# Shaping a minibinder for the protease Prp

The target was the ribosomal processing cysteine protease Prp, from Bacillota.

Target sequence: MVSILIKRDLSGLLCGFTCSGHADYSDKGFDIVCSGISALTQTTLLALNQLVDLELQVEAEPKTGFLDCKWSPDDPLKQAQADLLVGAMRLGLSEIQKLYPKNLKLLEVEV

Starting binder sequence: SKFSFDDFFPFDDEEMKEALMSFIKALKKEIKEDYGNNDYDDEFDEMEEKVKSSSDDDSAAELFITALEVFKIFFKAFS

In silico complex, binder last:
Amino acid sequence: MVSILIKRDLSGLLCGFTCSGHADYSDKGFDIVCSGISALTQTTLLALNQLVDLELQVEAEPKTGFLDCKWSPDDPLKQAQADLLVGAMRLGLSEIQKLYPKNLKLLEVEV
Amino acid sequence: SKFSFDDFFPFDDEEMKEALMSFIKALKKEIKEDYGNNDYDDEFDEMEEKVKSSSDDDSAAELFITALEVFKIFFKAFS
């Protein structure tokens, strides 16, 4: 199971997300779930970095399926752009969770 | 023990292209093998070519849009 935590600060502003776990055990169903989550999260990270120019702090451990991405509140325009991109990622992940509820768990947490 | 984005970006355009390409190929295989359906082969070939031909500073936007197109097919086929 992959767990994804969408993080908000105490003001309610999106400030990061964390992915942990593995969906991949060489089974066909797990391969598409793992690769879909990876594609969605990685394209979102790239867009936050290169399209929004958001200052990201990224920690990754590929062997354990761990990825942590976080940012501090910044320019209100950059924050609004980040909210939109992360919102799109959340919608996609929510649909994956509906199709594969045993393989993906999507949560929101306050940090 | 962890790296920060300021010191190192954990993936670049090529690593992201590989992740997206892997998803396209996994999706194409799943649709064909489990449903016996080739209805999306032309769309997949187009998207694969867009990923391969994406080549520089503009690649983030092109790859993001391509990813949305791939997910549109994924959800349409499995809904």

Every structure and binding outcome here came from computation, not from measurement.

## Step 1: Positions 9, 16 and 19

In silico, giving the binder leucine in place of Phe9, alanine in place of Met16 and serine in place of Ala19 lowered affinity.

Met16 had rested against the target's Gln42, Thr43 and Leu46, while Ala19 only grazed the surface and Phe9 had no stable partner. The variant could not be placed reliably, so its contacts offered no explanation. The starting design remained the baseline, the best design so far.

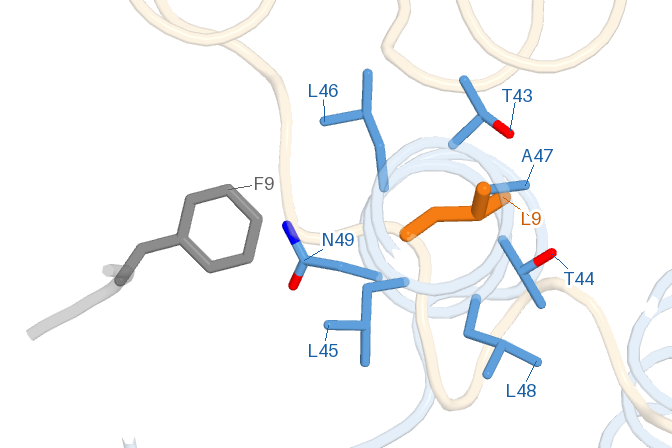
Leucine (orange) in place of binder Phe9 (gray), overlaid on the earlier pose near target Leu45, Leu46 and Asn49 (blue). Each close-up shows one of several predicted models, with close polar atoms joined by dashes; some don't hold up in repeat predictions, and the text doesn't count them.

## Step 2: Positions 71 and 78

Proline in place of Phe71 and tyrosine in place of Phe78 were scored together. The verdict was a predicted loss.

In the binder's third helix, Phe71 had covered target Gly36 and Leu40, and Phe78 had met target Leu99. Proline lacks the backbone hydrogen a helix relies on and may have distorted this stretch, though the tyrosine could also have contributed. No convincing complex emerged, and the baseline stayed.

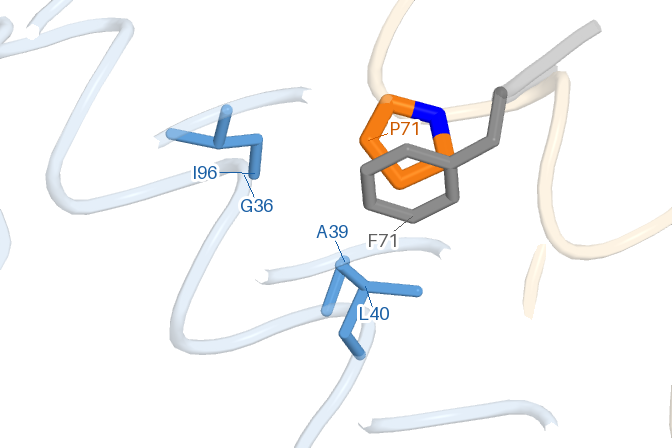
Proline in place of binder Phe71, with target Gly36, Ala39, Leu40 and Ile96.

## Step 3: Positions 9, 27, 60 and 78

Adding proline in place of Phe9, phenylalanine in place of Leu27, asparagine in place of Ala60 and valine in place of Phe78 was predicted to weaken binding.

Leu27 had touched target Ile32, Ala60 target Leu46 and Gln50, and Phe78 target Leu99. Enlarging the first two might have caused crowding, and shrinking the last might have left a gap, but the variant's placement was too uncertain to tell. Nothing was kept.

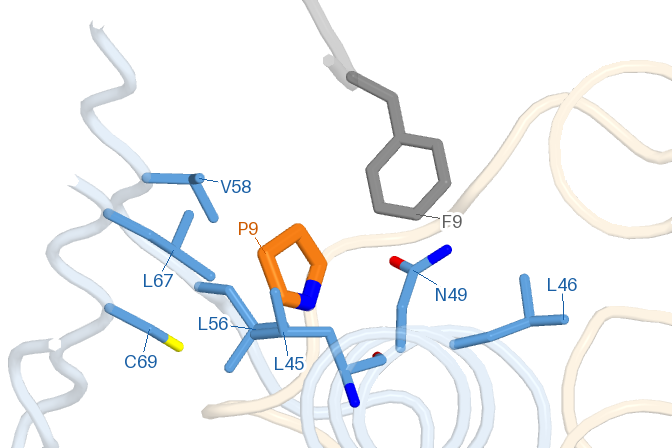
Proline in place of binder Phe9, overlaid on the earlier pose near target Leu45, Leu56 and Val58.

## Step 4: Positions 13, 19 and 64

In the model, phenylalanine in place of Asp13, serine in place of Ala19 and tyrosine in place of Phe64 raised affinity.

Ser19, in the first helix, hydrogen-bonded to target Ser38 and Gln42, which alanine had only brushed. Phe13 stayed at the fringe of target Leu46, and Tyr64 held target Ala47 and Leu85 but left Thr43. The binder also shifted, bringing Leu63 onto target Leu46 and taking Phe11 off target Gln42. A small hydroxyl plausibly suited the polar patch, although its effect was not isolated. All three mutations entered the baseline.

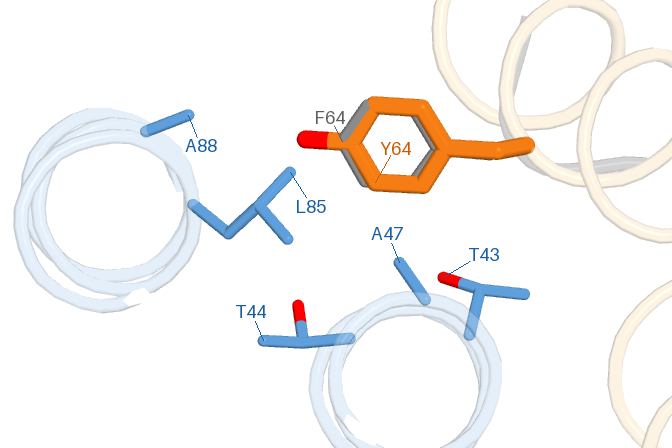
Tyrosine in place of binder Phe64, with target Thr43, Ala47 and Leu85.

## Step 5: Positions 23, 71 and 78

Isoleucine in place of Phe23, alanine in place of Phe71 and isoleucine in place of Phe78 were scored next. The verdict was a large predicted loss.

Phe23 had spread across target Ile32, Ser35, Gly36 and Ala39, and Phe71 across target Gly36, Ala39 and Leu40, with Phe78 against target Ile32. Glycine and alanine leave a shallow hollow on a helix, which broad rings probably filled better than these replacements. The variant found no dependable pose and was dropped.

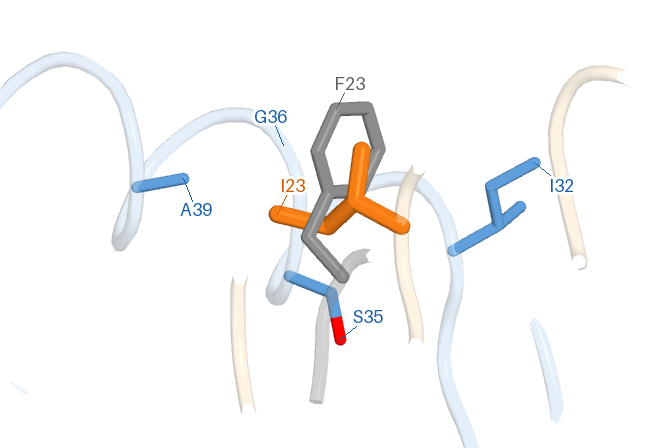
Isoleucine in place of binder Phe23, with target Ile32, Ser35, Gly36 and Ala39.

## Step 6: Positions 3, 4, 30 and 78

Introducing isoleucine in place of Phe3, Glu30 and Phe78, along with threonine in place of Ser4, was expected to make binding much weaker.

Loop residues Phe3 and Ser4 had no lasting contacts, whereas Glu30 and Phe78 both leaned on target Ile32. That made the two helical positions the likelier causes, but there was no trustworthy complex to check. The baseline held.

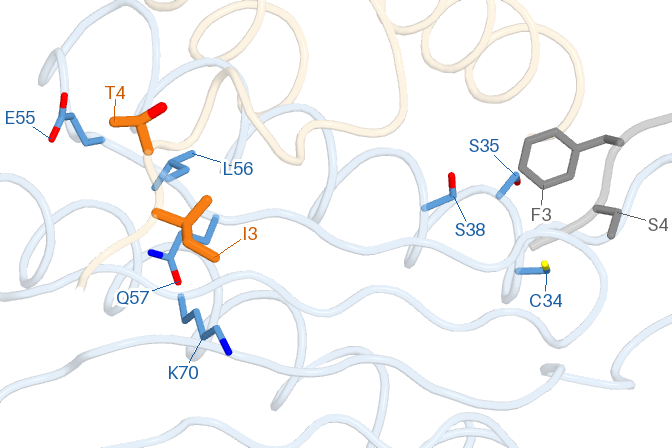
Isoleucine and threonine in place of binder Phe3 and Ser4, overlaid on the earlier pose with target Glu55, Leu56 and Gln57.

## Step 7: Positions 2 and 23

In silico, threonine in place of Lys2 and asparagine in place of Phe23 sharply lowered affinity.

Lys2 had no regular partner on the target, so Phe23 seemed the more important change. A short, polar amide would be a poor substitute for a ring lying over target Ile32, Gly36 and Ala39. The modelled binder had no clear resting place, and both mutations were discarded.

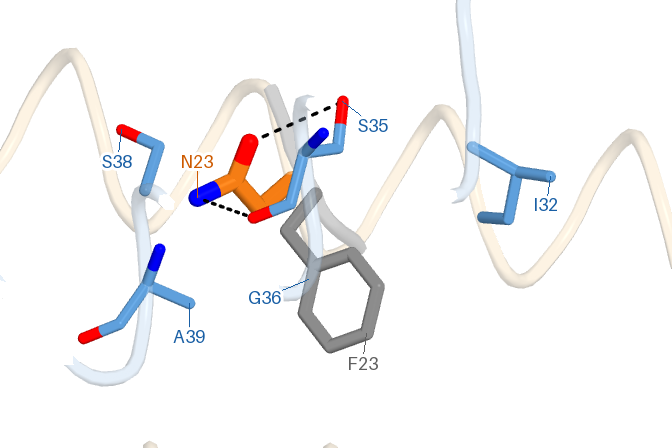
Asparagine in place of binder Phe23, with target Ile32, Ser35, Gly36 and Ala39.

## Step 8: Positions 5, 6, 16 and 19

This step scored isoleucine in place of Phe5, leucine in place of both Asp6 and Met16, and glutamine in place of Ser19. The predicted verdict was roughly neutral.

Leu16 met target Gln42 and Leu46 as methionine had, and Gln19 preserved the hydrogen bonds to target Ser38 and Gln42, though not the packing. Ile5 reached target Asn49 and Leu56, while Leu6 remained unengaged. Similar chemistry at positions 16 and 19 may explain the similar result. The baseline was unchanged.

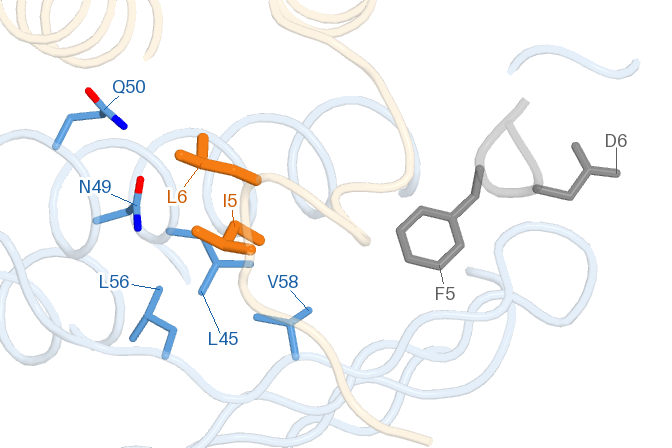
Isoleucine and leucine in place of binder Phe5 and Asp6, with the old binder overlaid on the new pose near target Asn49 and Leu56.

## Step 9: Positions 15, 71 and 75

Adding leucine in place of Glu15, arginine in place of Phe71 and isoleucine in place of Phe75 was predicted to weaken binding greatly.

Glu15 had only skimmed target Gln42. Phe71, however, faced the nonpolar patch at target Gly36, Ala39 and Leu40, where burying a charge would probably be costly. Phe75 had covered target Gly92, Glu95 and Ile96, so losing its ring may have hurt too. The variant lacked a credible pose and was set aside.

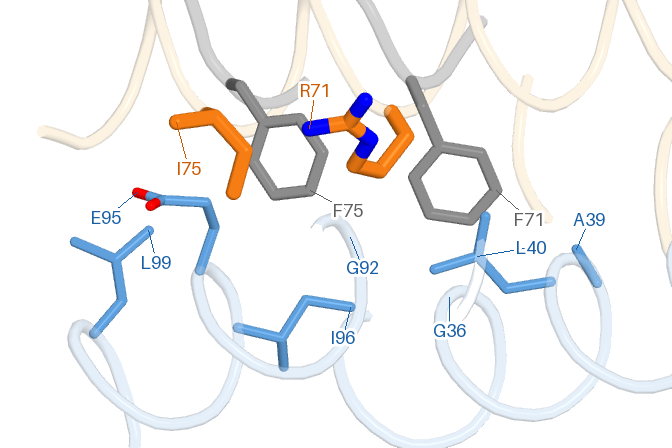
Arginine and isoleucine in place of binder Phe71 and Phe75, with target Gly36, Leu40, Gly92 and Ile96.

## Step 10: Positions 2, 8, 15 and 67

Computationally, glutamine in place of Lys2, asparagine in place of Phe8, tyrosine in place of Glu15 and leucine in place of Ala67 raised affinity.

Tyr15 settled against target Gln42 and Pro62, where glutamate had made little contact. Leu67 kept alanine's contact with target Thr43 and extended to target Ala39 and Leu40, while Phe71 picked up target Ile96. Gln2 and Asn8 held nothing consistently, so the added packing was a plausible source of the gain. All four mutations were carried forward.

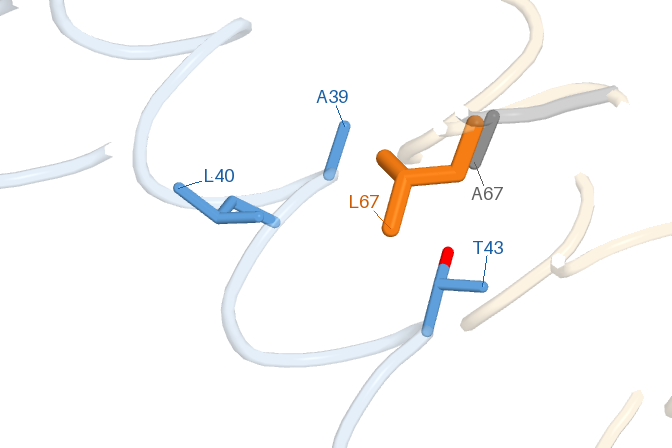
Leucine in place of binder Ala67, with target Ala39, Leu40 and Thr43.

## Step 11: Positions 12 and 16

Isoleucine in place of Asp12 was scored with alanine in place of Met16. The verdict was a predicted gain.

Aspartate had no stable partner, but Ile12 made a hydrophobic contact with target Leu45. Ala16 gave up target Thr43 while retaining Gln42 and Leu46. In the binder's opening loop, Phe3 gained packing and a backbone hydrogen bond with target Val58, and Phe5 reached target Leu45. Less charge and bulk may have let this end fit more closely. The pair joined the baseline.

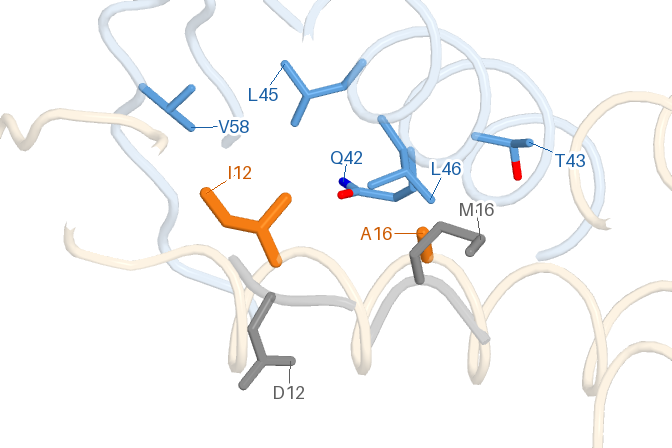
Alanine and isoleucine in place of binder Met16 and Asp12, with target Gln42, Leu45, Leu46 and Val58.

## Step 12: Positions 5, 15, 67 and 74

Putting lysine in place of Phe5, asparagine in place of Tyr15, alanine in place of Leu67 and methionine in place of Phe74 was expected to tighten binding.

Yet every mutated position lost contacts. Lys5 gave up packing across target Leu45, Leu46, Asn49, Leu56 and Val58, plus a backbone hydrogen bond to Leu56. Asn15 merely grazed target Gln42, Ala67 retreated to target Thr43, and Met74 kept target Ile32 and Tyr100 but not Leu99.

Elsewhere, Ala16, Leu63 and Phe71 gained target Thr43, Leu46 and Ala39, respectively. The helices may have seated better, but the contacts did not clearly explain the result. This variant became the baseline.

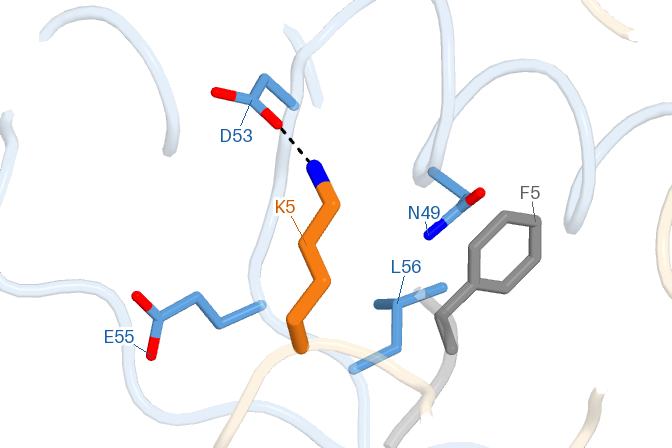
Lysine in place of binder Phe5, with the old binder overlaid on the new pose near target Asn49, Asp53, Glu55 and Leu56.

## Step 13: Positions 3, 16, 71 and 78

In silico, serine in place of Phe3, leucine in place of Ala16 and tyrosine in place of both Phe71 and Phe78 greatly lowered affinity.

Tyr71 hydrogen-bonded to the backbone of target Gly36 and Leu40, and Leu16's backbone bonded to target Gln42. Packing thinned, however: Ser3 lost target Gln57, Tyr71 lost target Ala39 and Tyr78 lost target Ile32, while binder Ile12, Ser19 and Leu63 also shed contacts. The new bonds apparently could not offset a looser fit and a hydroxyl in a nonpolar patch. The baseline stood.

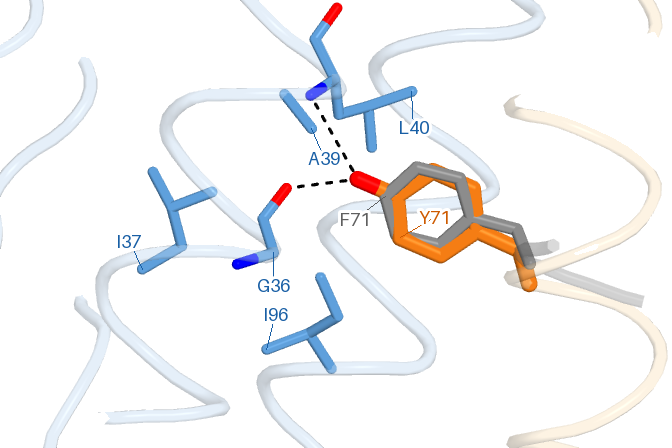
Tyrosine in place of binder Phe71, with target Gly36, Ala39, Leu40 and Ile96.

## Step 14: Positions 5, 6, 13 and 26

Arginine in place of both Lys5 and Phe13, methionine in place of Asp6 and asparagine in place of Ala26 were scored together. The verdict was a predicted loss.

Arg5 formed a salt bridge with target Asp53, Arg13 still lay against target Leu46, and Met6 found no partner. Asn26 traded packing on target Phe30 for a hydrogen bond to target Ser35. Binder Ala60 and Tyr64 gained contacts as Leu63, Phe71 and Met74 lost some. This mixed picture gave no clear cause, and nothing was retained.

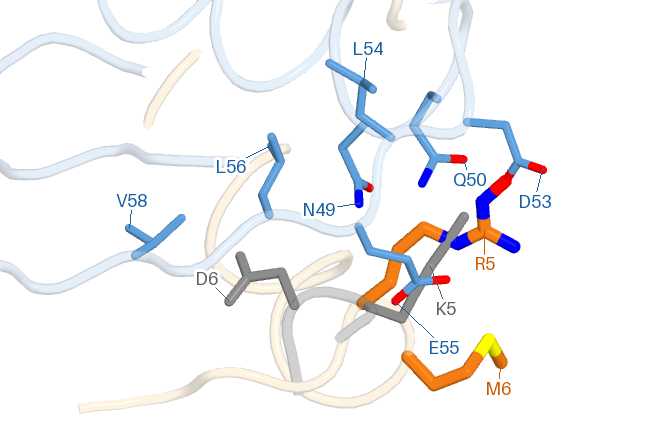
Arginine and methionine in place of binder Lys5 and Asp6, with target Asn49, Asp53 and Leu56.

## Step 15: Positions 19 and 33

Adding glycine in place of Ser19 and aspartate in place of Glu33 was predicted to weaken binding.

Serine had nestled against target Ser38 and Gln42, which glycine could not match, and position 33 had no steady contact either way. Both replacements also favor helices less, so the first helix may have suffered. A new hydrogen bond from Asn8 to the backbone of target Val58 apparently did not compensate, and the baseline remained.

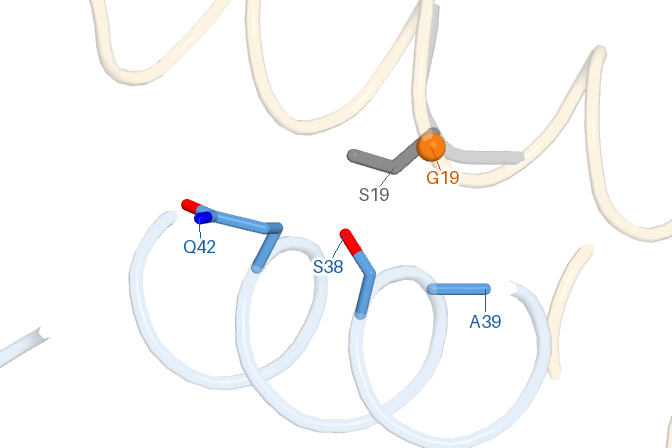
Glycine in place of binder Ser19, with target Ser38, Ala39 and Gln42.

## Step 16: Positions 3, 27 and 30

In the model, lysine in place of Phe3, glutamine in place of Leu27 and isoleucine in place of Glu30 sharply reduced affinity.

Gln27 and Ile30 still reached target Ile32, but glutamate's hydrogen bond to target Tyr25 vanished, and Lys3 let go of target Gln57. Binder Leu63, Phe71 and Phe75 lost contacts, although Tyr64 gained some. The missing bond and a polar amide beside target Ile32 were both plausible costs. The variant was dropped.

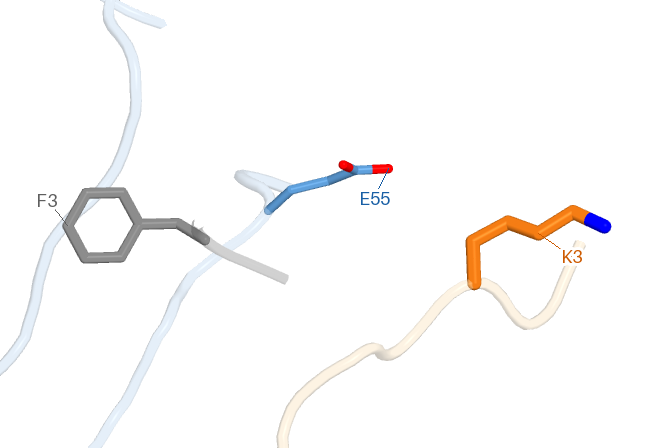
Lysine in place of binder Phe3, with the old binder overlaid on the new pose near target Glu55.

## Step 17: Positions 5, 13, 15 and 27

This step scored arginine in place of Lys5, alanine in place of Phe13, proline in place of Asn15 and lysine in place of Leu27. The verdict was a large predicted loss.

Arg5 hydrogen-bonded to target Gln50, but Ala13 scarcely reached target Leu46, and Lys27 set a charged side chain against target Ile32. Pro15 remained marginal to the interface and may have strained the first helix, where Ser19 lost target Gln42 and Glu30 lost target Tyr25. Met74 also left target Ile32. The baseline held.

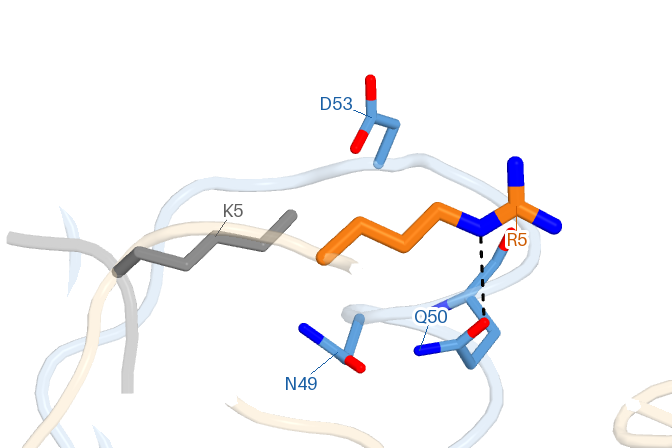
Arginine in place of binder Lys5, with the old binder overlaid on the new pose near target Asn49, Gln50 and Asp53.

## Step 18: Positions 5 and 27

Introducing arginine in place of Lys5 and glutamate in place of Leu27 was expected to make binding far weaker.

Lys5 had only brushed the target, while Leu27 helped enclose target Ile32. A carboxylate against that hydrophobic side chain seemed the likelier problem, though no reliable complex was available to confirm it. Neither mutation was kept.

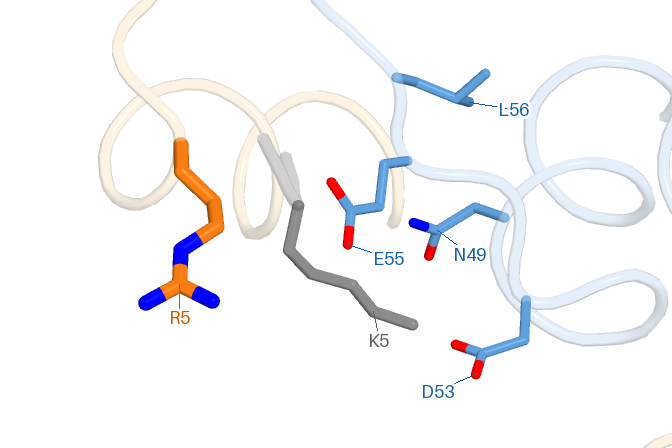
Arginine in place of binder Lys5, overlaid on the earlier pose near target Asn49, Asp53, Glu55 and Leu56.

## Step 19: Positions 5, 27 and 33

In silico, arginine in place of both Lys5 and Leu27, with glycine in place of Glu33, greatly lowered affinity.

Of the three original residues, only Leu27 had been firmly engaged, and the variant's position was unresolved. Target Ile32 appeared to suit neither charge, although Arg5 accompanied every charged replacement of Leu27, and Gly33 may have loosened the helix. The baseline stayed.

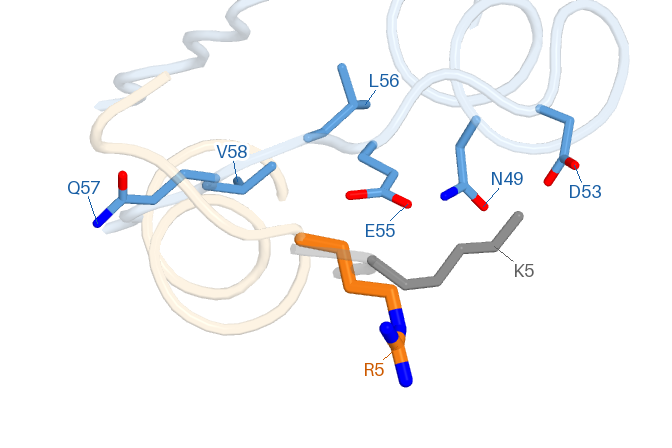
Arginine in place of binder Lys5, overlaid on the earlier pose near target Asp53, Glu55, Gln57 and Val58.

## The resulting design

The overall best came from step 12: SQFSKDDNFPFIFENAKESLMSFIKALKKEIKEDYGNNDYDDEFDEMEEKVKSSSDDDSAAELYITALEVFKIMFKAFS

It differed from the start by Gln2, Lys5, Asn8, Ile12, Phe13, Asn15, Ala16, Ser19, Tyr64 and Met74. Its predicted binding was far better, and its interface was modelled with confidence.

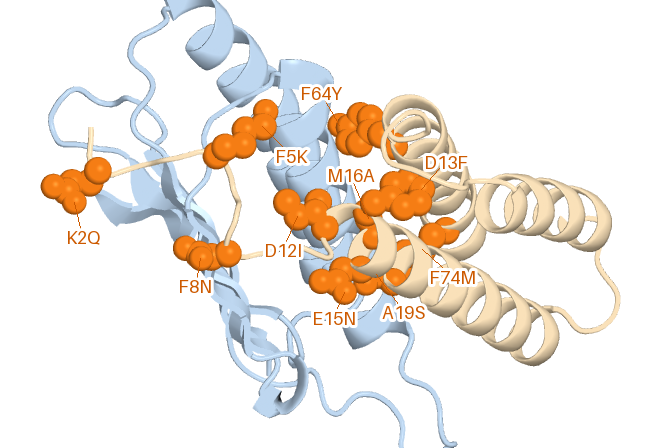
The whole final complex, with the target pale blue, the binder pale orange and side chains that differ from the start as orange spheres.

## What Prp wants from a binder

Because mutations always came in groups, preferences at single positions were inferences. The predictions favored a phenylalanine core, with binder Phe23 and Phe71 over target Gly36 and Ala39, Phe75 against target Gly92 and Ile96, and Phe78 between target Ile32 and Leu99. Nonpolar Ala26, Leu27 and Met74 helped surround target Ile32, while Glu30 supplied a hydrogen bond to target Tyr25.

Farther along, the favored design put hydrophobic Ile12, Phe13 and Leu63 on target Leu46, and aromatic Tyr64 on target Ala47 and Leu85. A polar serine or glutamine at binder position 19 suited target Ser38 and Gln42. Alanine sufficed at positions 16 and 67, though larger nonpolar residues could also fit.

The predictions disfavored variants that replaced the core phenylalanines, even with tyrosine, gave up Leu27 or Glu30, or put proline or glycine into the helices. They tended to favor preserving close nonpolar packing over gaining hydrogen bonds or a salt bridge at its expense.